The target is Stage 0 sporulation protein A homolog from Eubacterium: MLSIAICDDQQDSLETIEEELHRSSKNLNVEIETHLYTDGNDMLELMKNNKDYFDVVFLDIDMPKISGLDVAAKMRSINQEILLVFISAHEQYVFDSIDYSPIKYIRKLKMHDEIELALKKANKCINSRNTKTIIIKTDDGEIRLRHDDIMYFEMYRRRITVYTNDGKAIELKERKTIKSLYEELEDEDFVQIHSGGIVNVKYIYEYSGYSITLDNETKLVVSRSRLKEVKEQMARYWRNRV

The starting design is a 73-residue minibinder: SEEEELRERFQALVKRAKKYLKENGRIDPELFEAFFDLFQEMLDLYSGDDVDIEKIEKIIEDFEKALDELEGQ

Predicted complex (target, then binder):
Amino acid sequence: MLSIAICDDQQDSLETIEEELHRSSKNLNVEIETHLYTDGNDMLELMKNNKDYFDVVFLDIDMPKISGLDVAAKMRSINQEILLVFISAHEQYVFDSIDYSPIKYIRKLKMHDEIELALKKANKCINSRNTKTIIIKTDDGEIRLRHDDIMYFEMYRRRITVYTNDGKAIELKERKTIKSLYEELEDEDFVQIHSGGIVNVKYIYEYSGYSITLDNETKLVVSRSRLKEVKEQMARYWRNRV
Amino acid sequence: SEEEELRERFQALVKRAKKYLKENGRIDPELFEAFFDLFQEMLDLYSGDDVDIEKIEKIIEDFEKALDELEGQ
């Protein structure tokens, strides 16, 4: 289910956009919940108290009390992950809109054609954030771990342990090499730090020499031969999170 | 990387197009429609969608040339 805000100072525009979203929801088989705002300040106030309340915001630009571009700027200071769709009668604002990282800019004249495409894209974006998983076998059965919840893997005596962001250490029952596990992950956010270790660069807080420190204060050592690759992966990760 | 270079070129292109619109009051409608299509391709790239990098690079090159002609180069 997607939580969607619609922000437009014109009540008839709000209702039209909501109707198109519900029609699109049925066509795509995507469950949605809509929240309507005629004043961007009201939406922003809710977001200040609950930064993750909305998955997607459909935002008009030309509004009298606070412009949609100003709403977008303030929204981005609260939450960088919310998906943003601009809907505007004024196509020239497209040049200003890129600073706020929208997933789509819809010209109001074309909204009947394009709202479904925007919803489809929003659903794909949300699902891709949550779809990368790995199944591991433990003594108690199989478990499914989200990649985003994995901090690092470490091999000891031919057994691999996964360390998760909630502080758990889970030993894999099956015999795998670190290399085969790295290949199975197929995730550019993971990097092999030595022959017996894989780390999720998302959790690297600090790097000094051959030592990395994770968000939970765990310290890991990077092998000399892998140092360049680890630095390159960290740099690429930081660039993609702008 | 190729993606980062494309992002920088696109941002420069947006800045040039915005300046041209401000100084001249309009952009040729066919060019503007093509720009809107490129804009959406770049937004797809930014969101991590699988896009055709070579196609995007070619379109950016064509836009750079078109703006060069409009600016009197």

The site centres on a target helix carrying hydrophobic Val94, Phe95 and Ile98, alongside Glu91, Gln92 and Asp96. Nearby lie the stretch from Pro102 to Arg107 and the basic Lys110 and Lys121. Residues numbered up to 73 here are the binder's, and higher numbers are the target's. Every structure and outcome comes from computer prediction, with nothing measured.

Round 1. Is A17S a gain, a loss or neutral for binding?

Prediction: A gain. Serine adds a hydroxyl to this small side chain in the first helix and lies against Phe95, as alanine did. Binder Phe32 also picks up Val94, which may hint at a better fit, though the cause is unclear. A17S joins the running best.

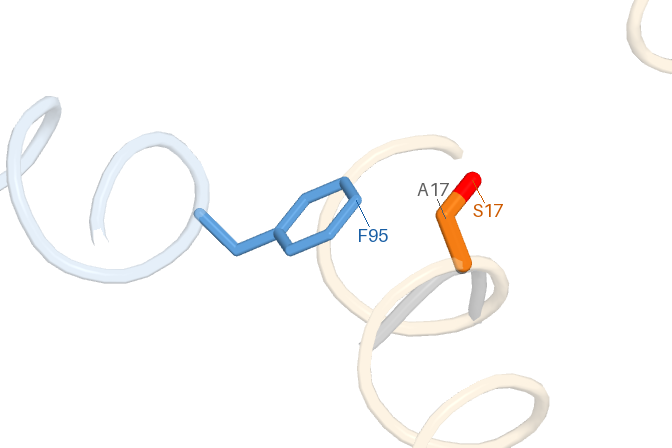
A17S beside target Phe95, with the old side chain gray, the new one orange and the target's residues blue. Only one of the repeated predictions is pictured each time, with dashes for its possible hydrogen bonds; the description keeps to bonds found in a majority of the models.

Round 2. True or false: F10H would boost affinity.

Prediction: False; affinity falls steeply. Either ring only grazes Ile98, but with histidine, Phe36 loses Glu91 and Gln40 loses its hydrogen bond to the Ile103 backbone. Phe10 may support the binder's own structure in a way the more polar ring cannot. It stays.

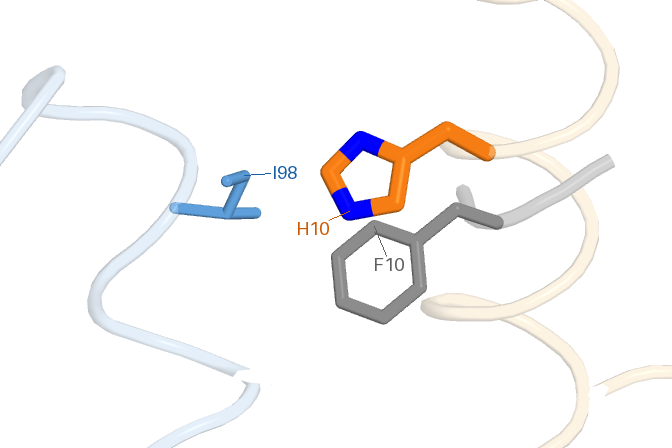
F10H with target Ile98.

Round 3. Does F39L rate as positive, negative or null for affinity?

Prediction: Null, most likely. Phe39, in the second helix, touches Val94, Ile98 and Tyr105, while the smaller leucine keeps only Ile98. Phe32 and Tyr46 also lose hydrophobic contacts, but Val14 gains Ile98, perhaps compensating in part. The running best is unchanged.

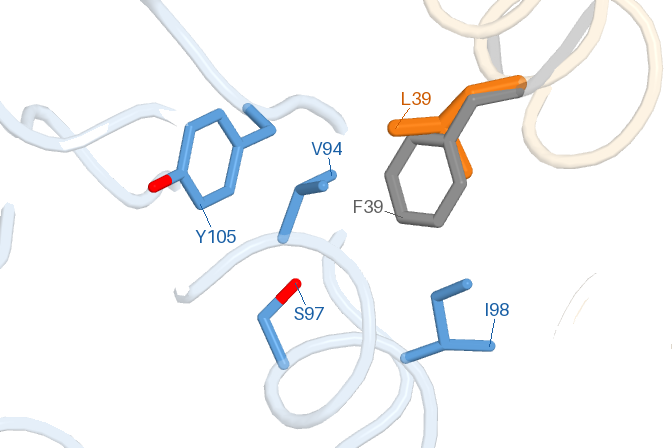
F39L with target Val94, Ile98 and Tyr105.

Round 4. What would you expect from F39M?

Prediction: Expect weaker binding. Methionine keeps all of phenylalanine's partners, and Val14 and Phe35 gain Ile98, while Leu43 loses Lys104 and Tyr46 loses Ile98. These contacts do not explain why it fares worse than leucine, though its flexible chain may cost more to hold still. Phe39 remains.

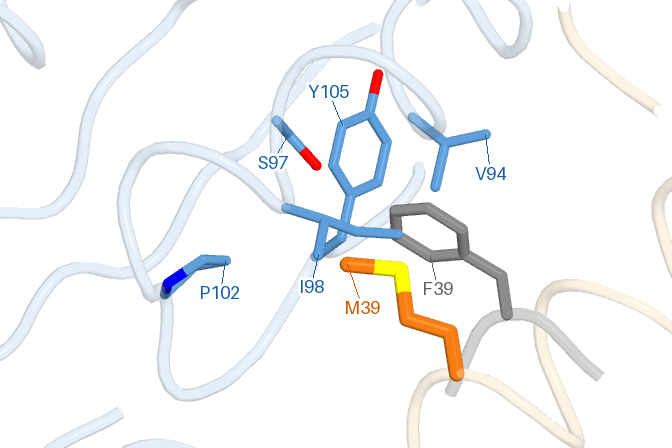
F39M with target Val94, Ile98 and Tyr105.

Round 5. Would F36K together with F39L compromise the binder's hold?

Prediction: Yes, severely, and the binder can no longer be placed with confidence. Phe36 had rested against Glu91, Val94, Tyr105 and Arg107. Since F39L alone was tolerated, suspicion falls on the lysine, which would put a positive charge near Arg107 and remove a broad hydrophobic surface. Neither mutation is kept.

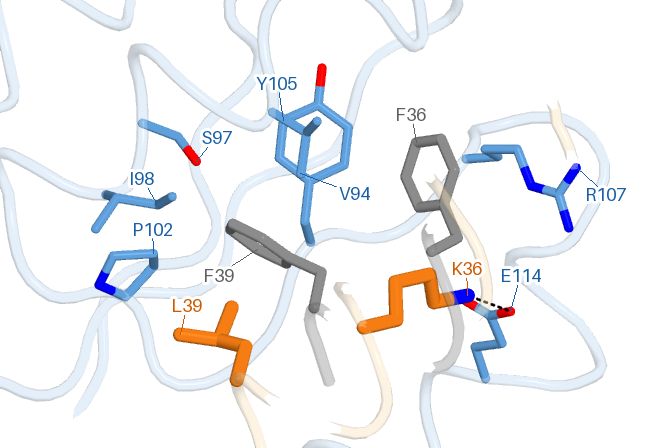
F36K and F39L with target Val94, Ile98, Tyr105 and Arg107.

Round 6. Is the effect of L21Y on affinity positive, negative or null?

Prediction: Positive. In the running best, Leu21 on the first helix touches only Phe95, whereas tyrosine reaches Gln92 as well. A larger ring with a polar tip plausibly suits this border between aromatic and polar surface. L21Y is carried forward.

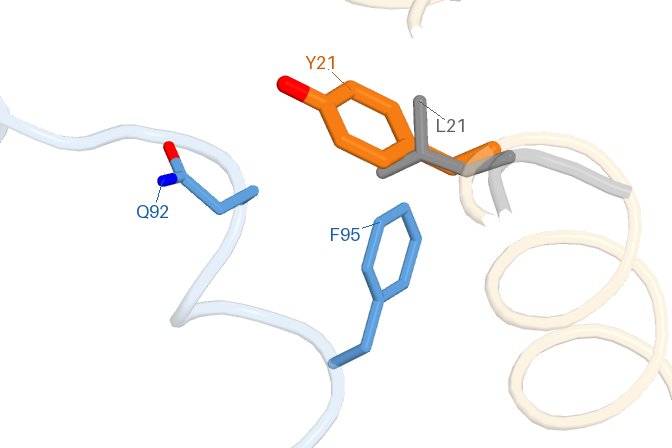
L21Y with target Gln92 and Phe95.

Round 7. Would you label F35V a gain, a loss or neutral?

Prediction: A large loss. Phe35, in the second helix, spans Val94 and Phe95, but valine reaches only Phe95. Although Val14 gains Ile98, Tyr21 loses Phe95, Phe36 loses Glu91 and Gln40's backbone hydrogen bond disappears. Removing the ring seems to unsettle the wider interface, and Phe35 stays.

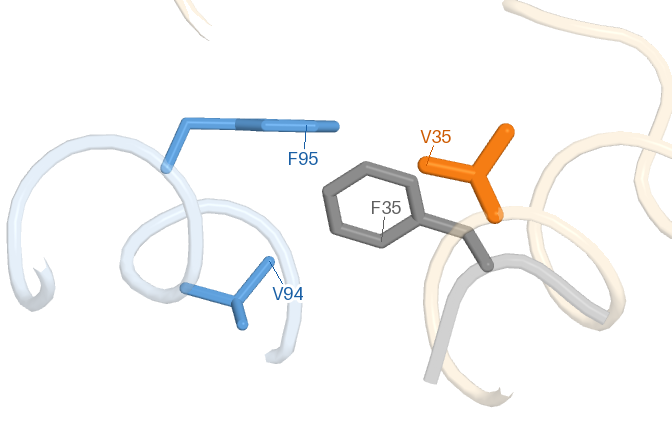
F35V with target Val94 and Phe95.

Round 8. True or false: I27F with F36V would raise affinity.

Prediction: False; affinity drops sharply. In the loop, Phe27 meets Phe95 more fully than isoleucine did. Val36, however, merely brushes Glu91, giving up Val94, Tyr105 and Arg107. Val14 also leaves Phe95, and Gln40 loses its bond to Ile103. The missing ring at 36 is the likelier cause, but neither mutation is tested alone. Both are dropped.

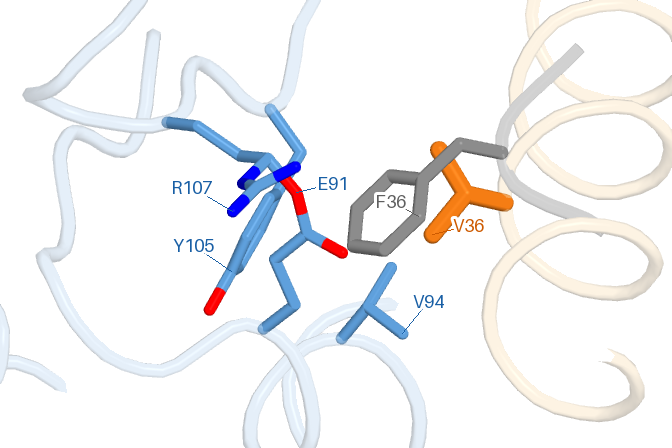
F36V with target Glu91, Val94, Tyr105 and Arg107.

Round 9. How does F32M with D68S rate: positive, negative or null?

Prediction: Positive, most likely. Met32, in the second helix, retains Glu91 and Phe95 but gives up Val94. Tyr21 now lies against Glu91 and hydrogen-bonds to it, perhaps given room by the slimmer methionine. Position 68, in the third helix, has no lasting target contact as either residue. The credit cannot be divided, and both mutations enter the running best.

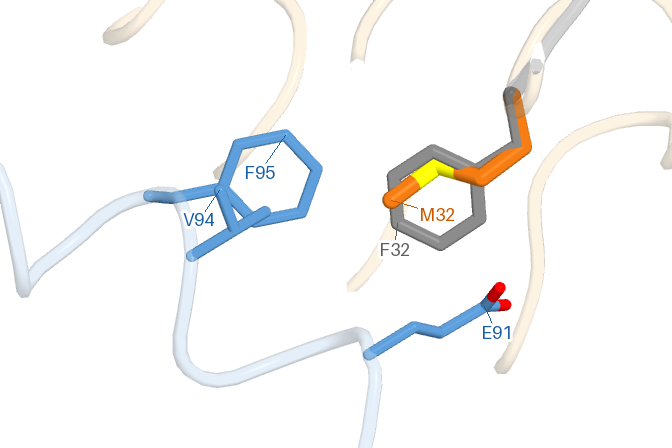
F32M with target Glu91, Val94 and Phe95, the old binder laid onto the new pose.

Round 10. What should happen to binding with Y21R?

Prediction: Expect much weaker binding. Arginine might seem a natural partner for Glu91, yet it touches only Phe95, losing tyrosine's hydrogen bond and its contacts with Glu91 and Gln92. The salt bridge from Lys18 to Asp96 also breaks, and Glu33 sits close to the like-charged Glu91. A flexible cation appears to be a poor substitute for the ring, so Tyr21 stays.

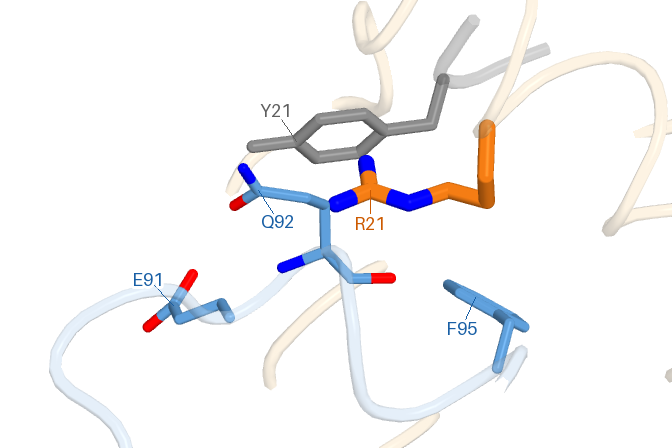
Y21R with target Glu91, Gln92 and Phe95.

Round 11. Would F35V combined with S47W loosen the hold?

Prediction: Yes, greatly. At the far end of the second helix, Trp47 trades serine's hydrogen bond to Lys121 for contacts with Leu83, Ser101, Pro102 and Ile103, including a hydrogen bond to the Pro102 backbone. But Val35 again misses Val94, Tyr21 loses Glu91 and Leu43 loses Ile103. F35V was already very costly alone. Tryptophan does not rescue it, and its own effect remains unknown. Neither is kept.

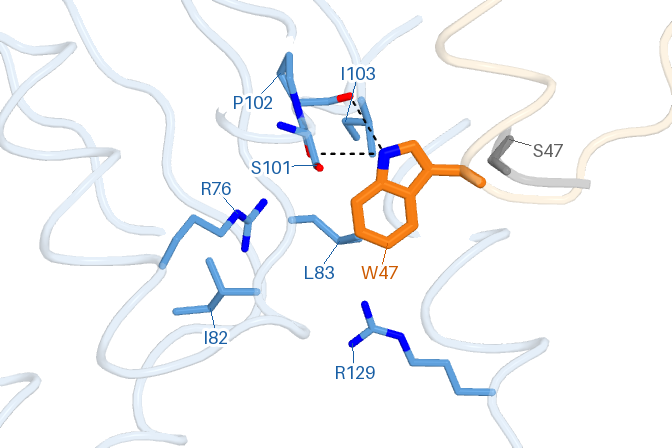
S47W with target Leu83, Ser101, Pro102 and Ile103.

Round 12. Is E4D positive, negative or null in its effect?

Prediction: Null. Neither acid makes a lasting target contact from the start of the first helix, so shortening the side chain while keeping its charge probably matters little. Glu4 remains.

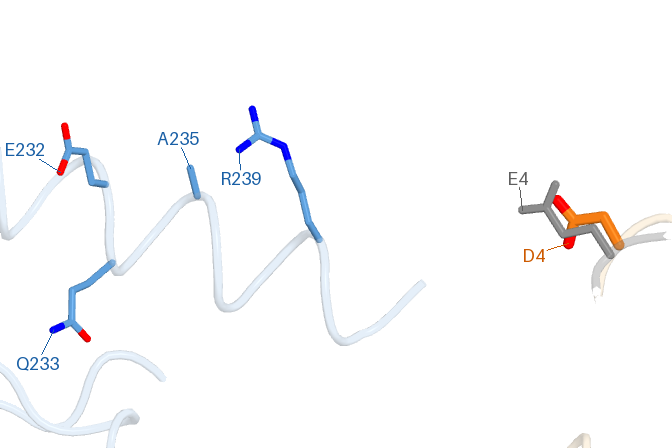
E4D with target Glu232, Gln233, Ala235 and Arg239.

Round 13. Gain, loss or neutral: which describes F36H?

Prediction: A loss. Histidine keeps phenylalanine's partners and adds a hydrogen bond to the Glu91 backbone, but Tyr21 loses its bond and contact with Glu91. That loss, or the cost of burying a polar ring against Val94 and Tyr105, may outweigh the new bond. Phe36 stays.

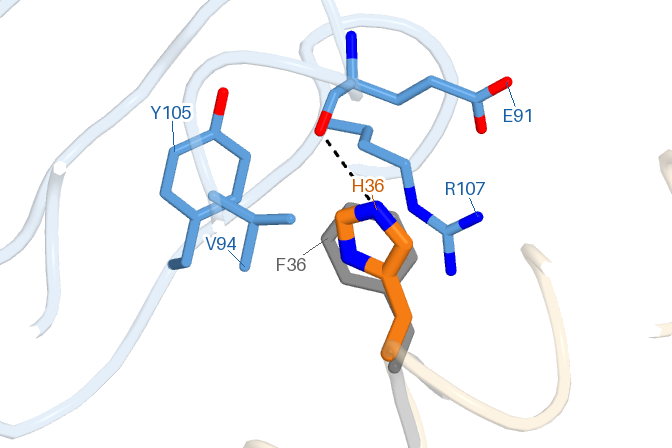
F36H with target Glu91, Val94, Tyr105 and Arg107.

Round 14. True or false: F10H plus S17Q would improve affinity.

Prediction: False; affinity goes far down. His10 again only skims Ile98, and Gln17 touches Phe95 as serine did, while Tyr21 loses Glu91. F10H did heavy damage alone and could account for this, leaving glutamine's role unresolved. Both are discarded.

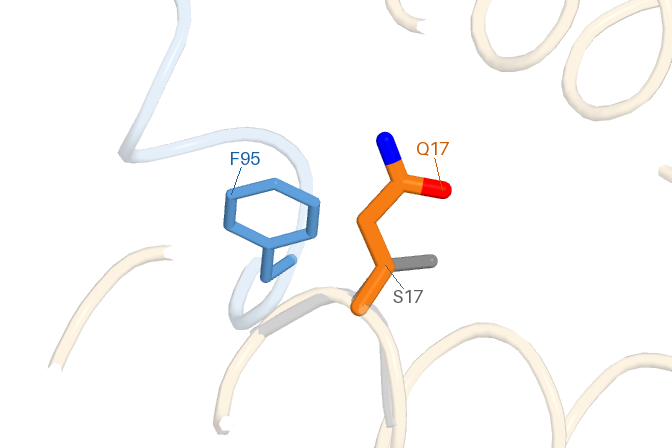
S17Q with target Phe95.

Round 15. Would you rate Y21N positive, negative or null?

Prediction: Negative, most likely. Asparagine makes only glancing contact with Gln92 and Phe95 and loses Glu91 altogether. Ile27 gains Phe95 and Phe39 gains Tyr105, evidently without making up the difference. Polarity without tyrosine's reach and flat surface seems insufficient, and Tyr21 is retained.

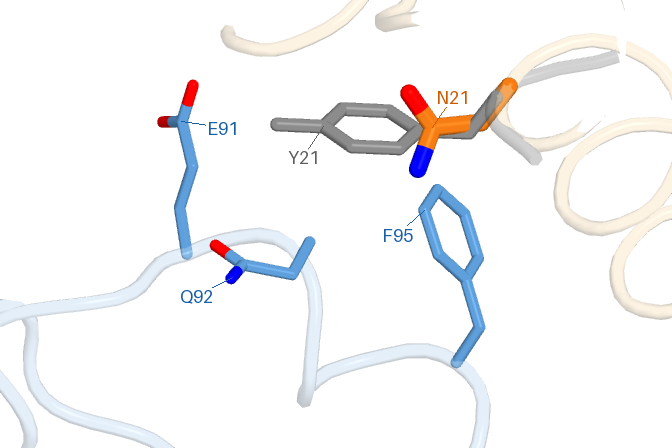
Y21N with target Glu91, Gln92 and Phe95.

The best design overall comes from round 9, carries A17S, L21Y, F32M and D68S, and is predicted to bind far better than the start, with a confidently modelled interface: SEEEELRERFQALVKRSKKYYKENGRIDPELMEAFFDLFQEMLDLYSGDDVDIEKIEKIIEDFEKALSELEGQ

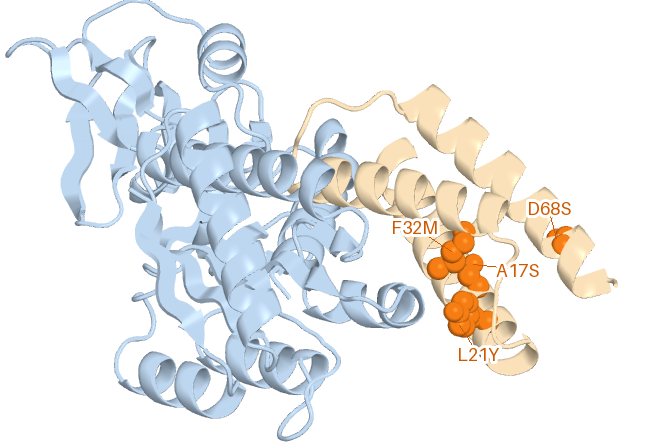
The final complex, with the target pale blue, the binder pale orange and side chains that differ from the start as orange spheres.

The predictions favor a binder that surrounds the target's Val94, Phe95 and Ile98 with mostly hydrophobic side chains. Phenylalanine is preferred at binder positions 35 and 36, and at 10 despite its scant contact. Position 39 accepts phenylalanine or leucine. Around Phe95, the favored arrangement is serine at 17, tyrosine at 21 bonding to Glu91, and methionine at 32, tested only alongside Ser68.

The modelled rim is polar, though its links were not tested individually. Binder Lys18 pairs with Asp96, Glu33 with Arg107 and Lys110, and Asp44 and Asp49 with Lys121, while Gln40 bonds to the Ile103 backbone. The predictions argue against shrinking the rings at 35 or 36, making 10 or 36 polar, placing methionine at 39, or trading Tyr21 for arginine or asparagine.